Side-chain edits in a minibinder against an ArsR family transcriptional regulator

The binder covers a mostly helical surface of an ArsR family transcriptional regulator from the Patescibacteria group, where hydrophobic side chains lie beside charged, largely basic ones. All structures and binding outcomes described here come from computation, and none has been measured.

Target sequence: MNKELFSFIRAIGEPKRMLILNHLKKECCVGELWKRLGMAQNLTSHHLRVLKQAKLIKSEKRGLKVVYELNQENINKNLKILEGYLKK

Starting binder, 92 residues: SKVSKKEKKAYRKMFKDLRKDYKDDEDAKDLLELLKALFEDADYYYEYEDEDEFDKEEYDYLNAFFDMVKAMNSGASSKEVSKIFIDYLKSL

A model of the two together, with the target as the first chain:
């Protein structure tokens, strides 16, 4: 199993990170995501950092707020790699 | 089942010993990086959440991770240890 696959399964295996990804699937998020999810702010920031480091989300500063959105291309790439690993 | 802060510390000590034992093992290199990253997640859980209030999903995640450390300490191969986390992912 290669380094990219390990990074991906760490990122998606944590249940709060899956909640974040599912939320962003419906709409890009502007503002304080931790309030919308009812999670501690520092824990949410940690999860967002992990997702960004795994390149599963993108962030962009728009004025005073940060906009988060899915990196669909990279998510799809990693899902295909994981699917191939599971079929071995 | 409950994974206490004391138990997490015991697993961290076990992992430190494993890192020394596998330091030059190229087959284990990526697995050790994964386990190190999972300990970072665990540290945030025990810092910002009450361990008595972990829900079932959090317990399942943490238990899968700690089972990986335990298996590696018992001599399981990198492939066998990685399968523990993959099986957890399949159960979701």
């Amino acid at each position: 199993m290669n380094k990219e696959l390990f990074s991906f399964i760490r990122a998606i295996g944590e249940p709060k990170r899956m909640l974040i990804l599912n939320h962003l699937k419906k709409e890009c998020c502007v503002g304080e995501l931790w309030k919308r999810l009812g999670m501690a702010q520092n824990l949410t920031s940690h999860h967002l950092r992990v997702l960004k480091q795994a390149k599963l989300i993108k962030s962009e500063k728009r004025g005073l707020k940060v906009v988060y959105e899915l990196n669909q291309e990279n998510i799809n790439k990693n899902l295909k790699i994981l699917e191939g690993y599971l079929k071995k | 089942s409950k994974v206490s802060k004391k138990e997490k510390k015991a697993y961290r000590k076990m992992f430190k010993d494993l890192r020394k034992d596998y330091k030059d093992d190229e087959d284990a290199k990526d697995l050790l990086e994964l386990l190190k990253a999972l300990f970072e997640d665990a540290d945030y859980y025990y810092e910002y959440e009450d361990e008595d209030e972990f829900d079932k999903e959090e317990y399942d995640y943490l238990n899968a991770f700690f089972d990986m450390v335990k298996a590696m300490n018992s001599g399981a191969s990198s492939k066998e240890v990685s399968k523990i986390f993959i099986d957890y992912l399949k159960s979701l």

Each mutant is built on, and compared with, the working design, meaning the best binder so far. Target residues are labelled as such, and all others belong to the binder.

Asp30Glu with Glu57Thr greatly reduces predicted binding. In the working design, Asp30 on helix 2 rests against target Lys3 and Phe6, and Glu57 on helix 3 against target Pro15. The mutant has no reliable binding pose, and the effects of the edits cannot be separated.

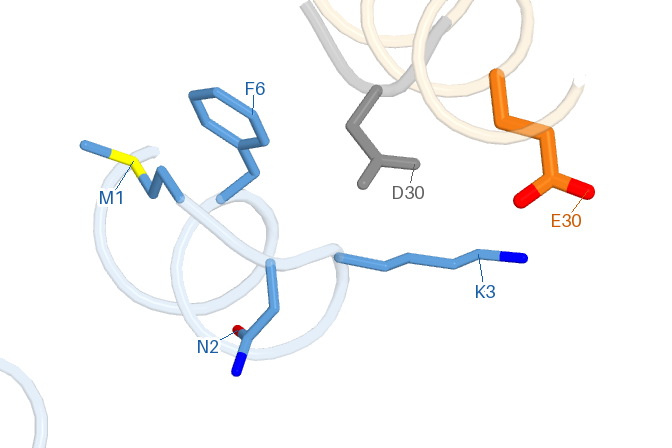
Asp30Glu is overlaid on the earlier pose, with the old side chain gray, the new one orange, and target Met1, Asn2, Lys3 and Phe6 blue. Dashes in these pictures mark polar contacts in a single prediction; some don't hold up in repeat predictions, and the text doesn't count them.

For Asp30Phe alone, the predicted consequence is much worse binding. The binder can no longer be placed with confidence, which suggests that the site beside target Lys3 and Phe6 suits a short acid better than a bulky ring.

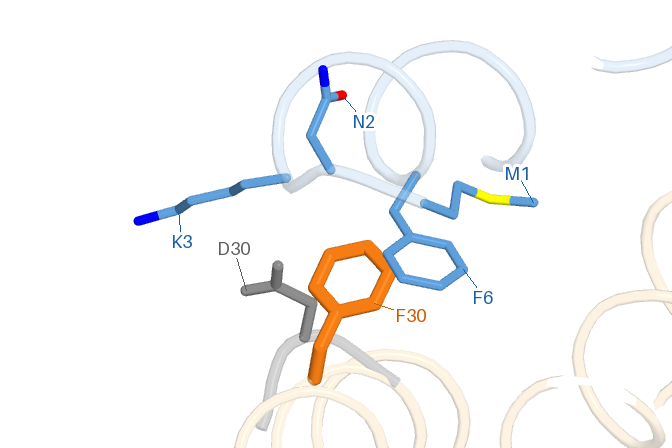
Asp30Phe is overlaid near target Lys3 and Phe6.

The pairing of Asp41His and Glu58Lys is computed to be strongly destabilizing for binding. Asp41 on helix 2 forms salt bridges with target Arg10 and Arg17 and a hydrogen bond with target His46, while Glu58 on helix 3 meets target Lys16. No dependable pose emerges, plausibly because both edits remove negative charge facing basic residues.

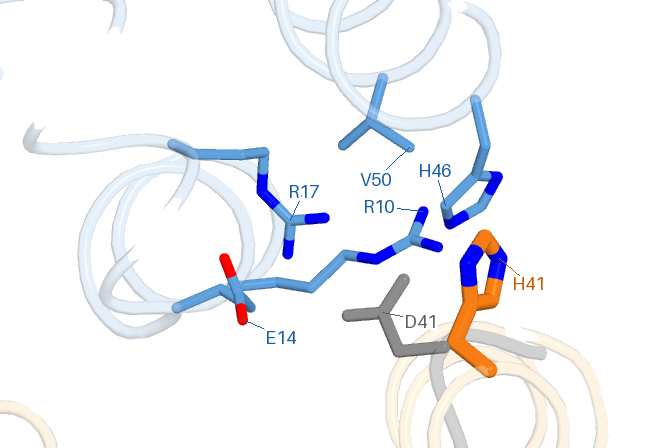
Asp41His is overlaid near target Arg10, Arg17 and His46.

In silico, the affinity of the mutant carrying Leu31Phe and Met72Phe declines steeply. Leu31 on helix 2 only grazes target Phe6, and Met72 on helix 3 makes no lasting target contact. These sparse contacts do not explain why the binder's placement becomes uncertain.

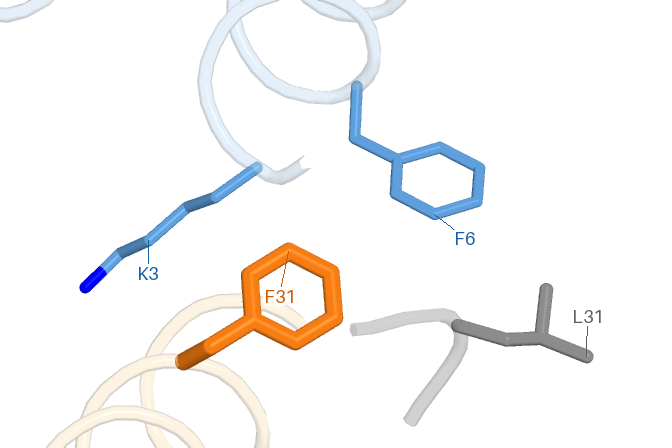
Leu31Phe is overlaid near target Lys3 and Phe6.

With Glu57Val and Tyr61Gln, affinity is expected to sink far below that of the working design. Both original helix 3 residues touch target Pro15, and Tyr61 also covers target Gly13 and Glu14. Losing that ring may matter, but the mutant gives no trustworthy pose and neither edit is isolated.

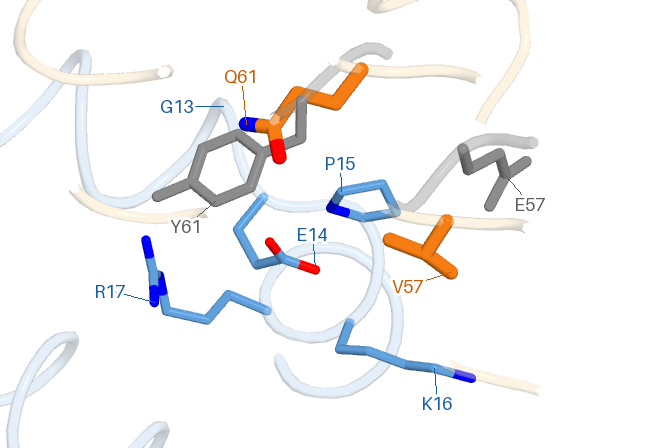
Tyr61Gln and Glu57Val are shown with target Gly13 through Arg17.

The complex bearing Lys90Leu is predicted to be tighter. Lys90 on helix 4 lies against target Leu86, which the new leucine only brushes, while Phe85 gains contact with target Arg10. The benefit may come from this shift or from removing a positive charge near a basic target. Lys90Leu enters the working design.

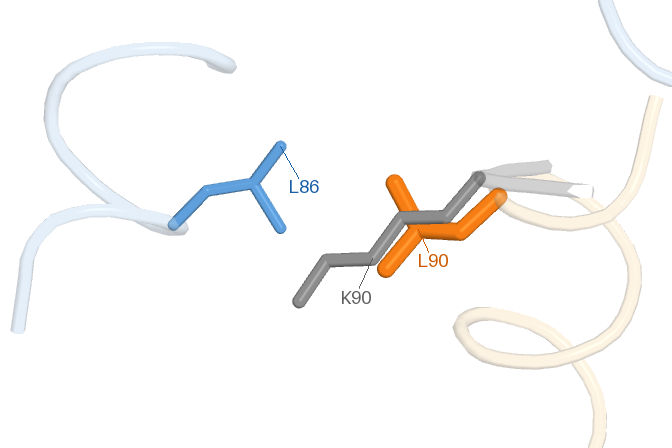
Lys90Leu is shown with target Leu86.

Asp41Phe with Leu89Trp sharply reduces modelled binding. The first edit removes the acid paired with target Arg10 and Arg17, and the second enlarges a helix 4 side chain that sits against target Ile9. No credible pose results, and lost charge pairing or crowding could be responsible.

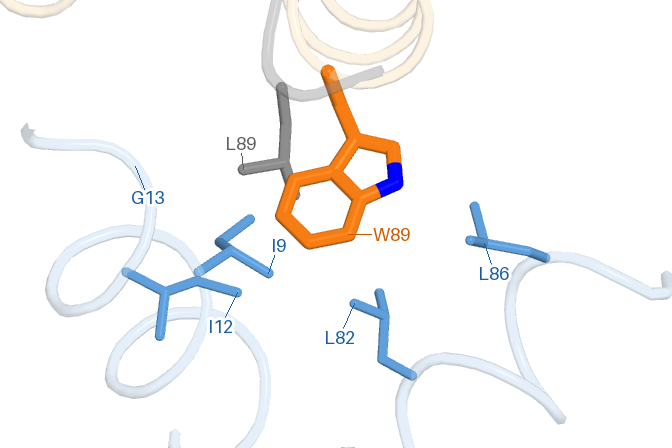
Leu89Trp is overlaid near target Ile9, Ile12, Leu82 and Leu86.

For Glu40Lys, Glu58Asp and Lys70Asn together, predicted binding worsens. Glu40 on helix 2 forms salt bridges with target Arg10 and Arg49 and leans on target His46, whereas lysine merely skims that histidine. Asp58 gains a salt bridge to target Lys16, and position 70 on helix 3 stays off the interface. The charge reversal is a plausible but unproven cause.

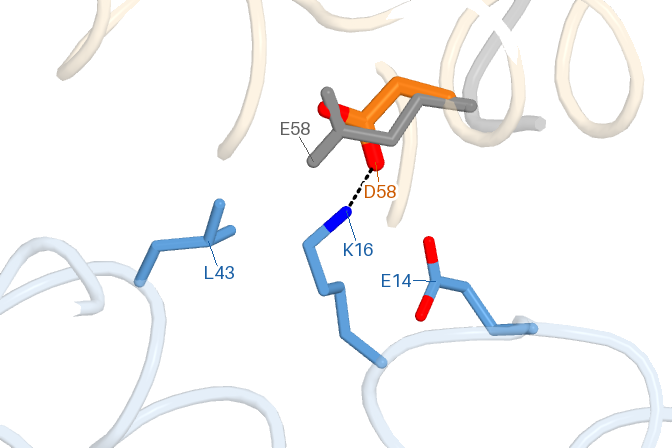
Glu58Asp is shown with target Glu14, Lys16 and Leu43.

The combination of Asp30Ile, Glu40Met and Glu57Met is computed to be highly destabilizing for binding. Ile30 and Met57 retain contact with target Phe6 and Pro15, respectively, but Met40 disengages from the target. Tyr44 also loses its hydrogen bond to target Arg49, and Glu49 leaves target Leu43. The missing Glu40 salt bridges are again suspect.

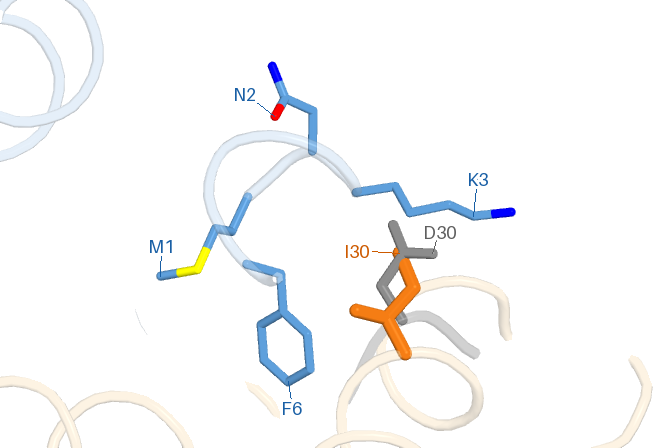
Asp30Ile is shown with target Lys3 and Phe6.

In silico, the affinity of the Asp41Leu mutant falls sharply. Leucine roughly resembles aspartate in shape but cannot pair with target Arg10 and Arg17 or hydrogen-bond to target His46. The pose becomes unreliable, suggesting that shape alone is insufficient here.

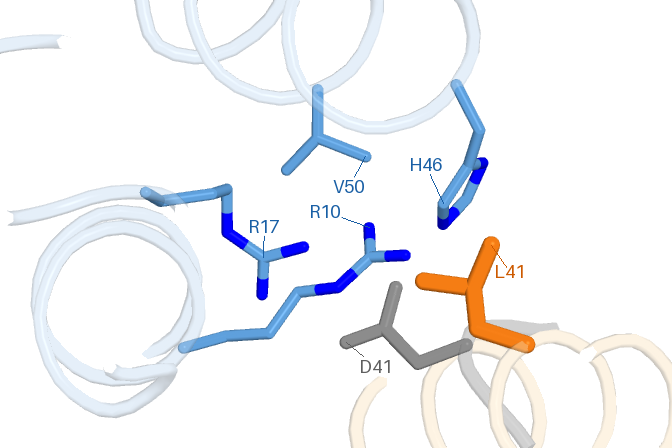
Asp41Leu is overlaid near target Arg10, Arg17 and His46.

With Glu49Phe and Glu58Asp, affinity is expected to drop below that of the working design. At loop position 49, phenylalanine keeps the contact with target Leu43 and adds target Ala40. Asp58 forms a salt bridge with target Lys16 but remains near the like charge of target Glu14. These apparent gains leave the decline unexplained.

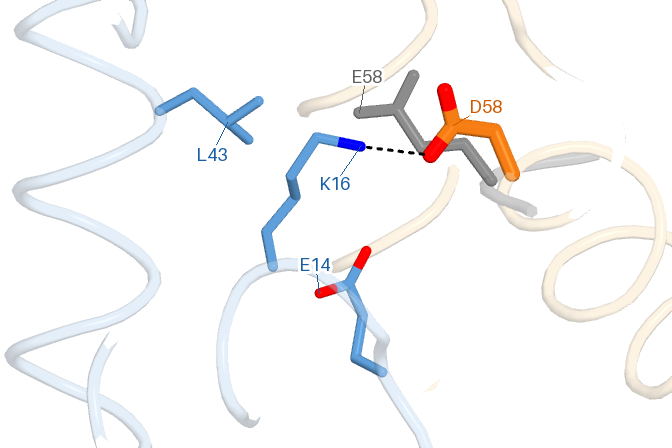
Glu58Asp appears beside target Glu14, Lys16 and Leu43.

The complex bearing Leu31Phe alone is predicted to be far looser, so this edit needs no help from Met72Phe to do harm. No clear pose is found. Because Leu31 hardly reaches target Phe6, the larger ring may instead disturb the binder's own packing.

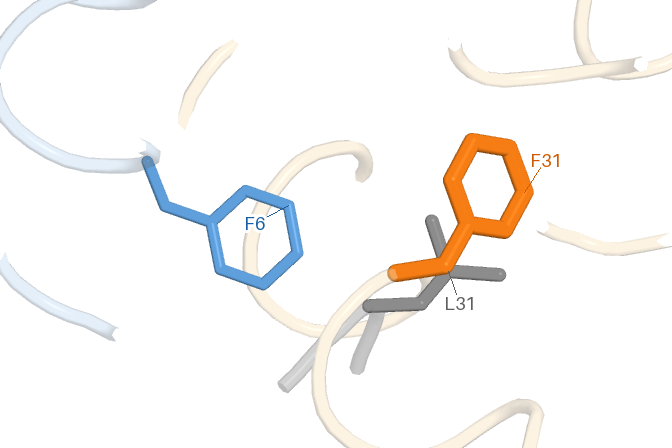
Leu31Phe is shown with target Phe6.

Tyr61Phe greatly weakens predicted binding. In the working design, Tyr61 lies across target Gly13, Glu14 and Pro15 and hydrogen-bonds to target Arg17. Phenylalanine lacks only the hydroxyl, yet the binder cannot be placed reliably, which points to that hydrogen bond as important.

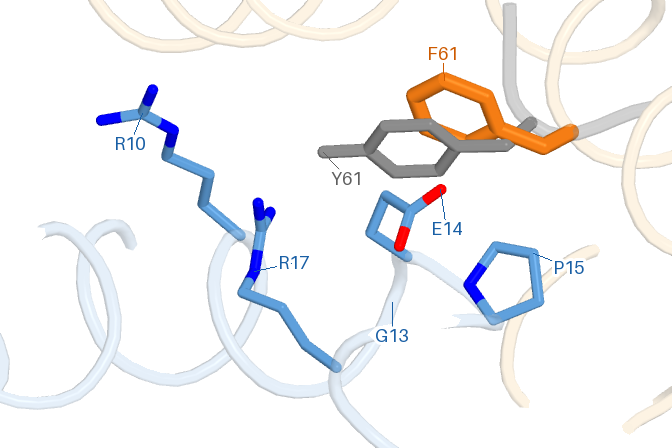
Tyr61Phe is shown with target Gly13, Glu14, Pro15 and Arg17.

For Asp41Ala, the computed consequence is much poorer binding, without a convincing pose. Alanine is too small to crowd the site. The simplest inference, consistent with histidine, phenylalanine and leucine here, is that target Arg10, Arg17 and His46 need a carboxylate partner.

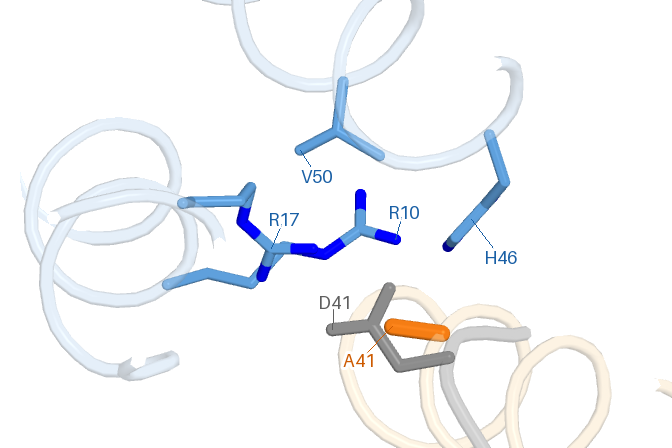
Asp41Ala is overlaid near target Arg10, Arg17 and His46.

The set of Lys8Val, Ala37Gly and Asp55Leu is predicted to be strongly stabilizing for binding. Position 8 on helix 1 has no persistent target contact before or after. Gly37 on helix 2 keeps the backbone hydrogen bond to target Arg10 without alanine's packing, and loop residue 55 trades a salt bridge with target Lys16 for a glancing touch. Elsewhere, Glu49 now pairs with target Lys16, Tyr44 reaches target Leu43, and Ile86 reaches target Ile9. The binder may therefore seat better, although no single edit can be credited. All three are carried forward.

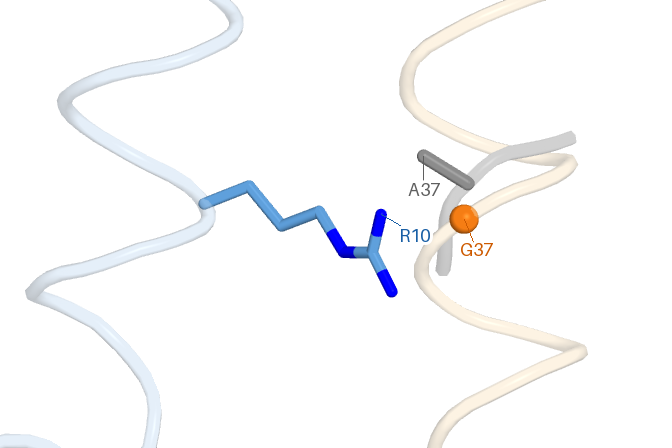
Ala37Gly is shown with target Arg10.

In silico, the affinity of the mutant with Asp30Glu and Glu58Arg declines greatly, and the pose changes. Asp30 hydrogen-bonds to the backbone of target Lys3 and touches target Phe6, whereas Glu30 meets target Met1. Arg58 pairs with target Glu14 in place of target Lys16 and contacts target Pro15. Relieving the repulsion at position 58 apparently does not offset what is lost.

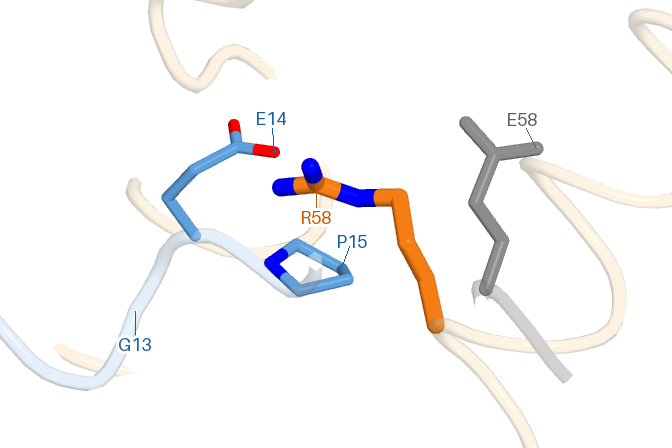
Glu58Arg is shown near target Gly13, Glu14 and Pro15, with the old binder overlaid on the new pose.

With Tyr45Glu, affinity is expected to fall far below that of the working design. Tyr45 on helix 2 hydrogen-bonds to target Glu14 and lies against both it and target Leu43. Glutamate gains a salt bridge to target Lys16 but puts a like charge beside target Glu14. Asp30 picks up target Asn2, while Tyr44 loses target Leu43 and Ile86 loses target Met1 and Ile9. Repulsion and lost packing probably both contribute.

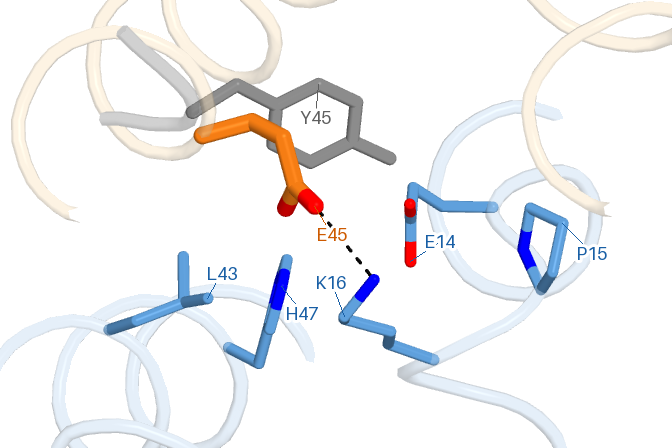
Tyr45Glu is shown with target Glu14, Lys16 and Leu43.

The complex bearing Glu49Ile and Phe65Ala is modelled as tighter. Ile49 gives up the salt bridge to target Lys16 but stays against target Leu43, and position 65 on helix 3 remains outside the interface. Tyr48 gains contact with target Ala40 and a hydrogen bond to target Asn42. A branched aliphatic residue may suit this spot, but neither edit is isolated, and the earlier mutant containing Phe49 cautions against crediting hydrophobicity alone. Both edits are kept.

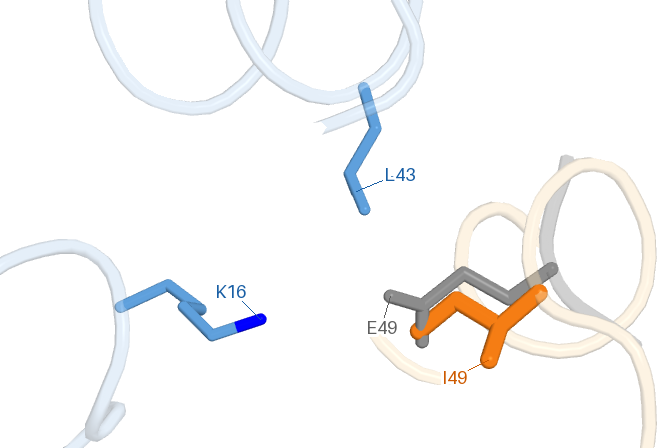
Glu49Ile is shown with target Lys16 and Leu43.

Tyr45Ile, Glu57Ala and Tyr88Arg together severely reduce predicted binding. They replace Tyr45, which hydrogen-bonds to target Glu14, Glu57, which touches target Pro15, and Tyr88 on helix 4, which hydrogen-bonds to the backbone of target Gly13. The resulting pose is uncertain, and the loss cannot be apportioned.

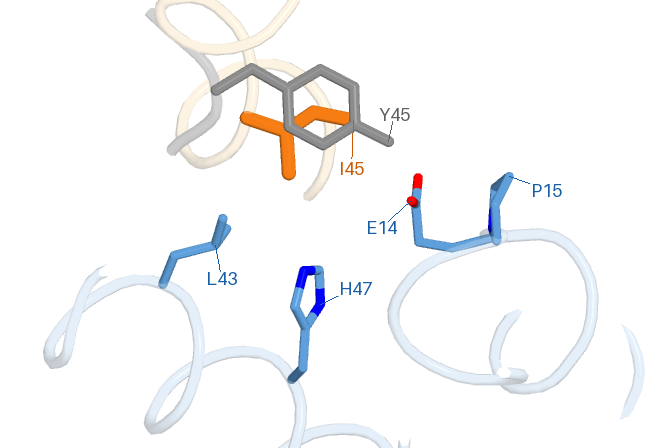
Tyr45Ile is shown with target Glu14, Pro15, Leu43 and His47.

The best design overall carries Lys8Val, Ala37Gly, Glu49Ile, Asp55Leu, Phe65Ala and Lys90Leu. It is predicted to bind far better than the starting binder, with a confidently modelled interface.

Final sequence: SKVSKKEVKAYRKMFKDLRKDYKDDEDAKDLLELLKGLFEDADYYYEYIDEDEFLKEEYDYLNAAFDMVKAMNSGASSKEVSKIFIDYLLSL

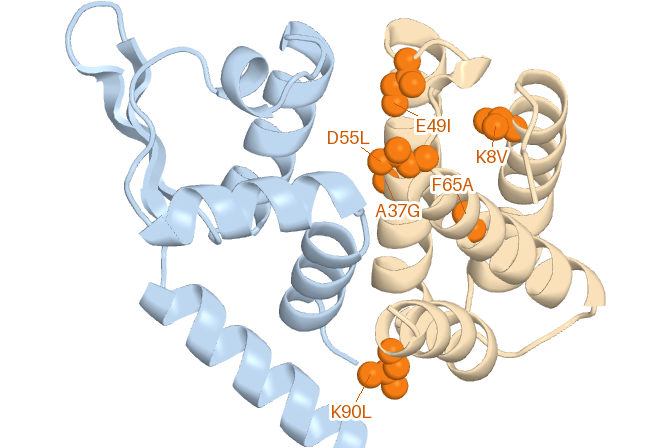
The whole final complex has the target in pale blue, the binder in pale orange, and side chains that differ from the start as orange spheres.

Against this target, the predictions favor acids facing the arginines: Asp41 for target Arg10 and Arg17 and, on evidence from combined edits, Glu40 for target Arg10 and Arg49. They also favor tyrosines at positions 45 and 61, which supply both packing and hydrogen bonds around target Glu14 and Arg17, and a short acid at position 30 beside target Lys3. In the final model, Tyr44, Tyr48 and Ile49 cover the region around target Leu43, while Phe85, Ile86, Leu89 and Leu90 cover the hydrophobic patch of target Ile9, Ile12, Tyr85 and Leu86.

Predicted gains come with leucine at position 90 and, within combined edits, glycine at 37 and aliphatic side chains at loop positions 49 and 55, where salt bridges to target Lys16 appear dispensable. The predictions disfavor phenylalanine at position 30 or 31, loss of the acid at 40 or 41, a negative charge at 45, and removal of the Tyr61 hydroxyl.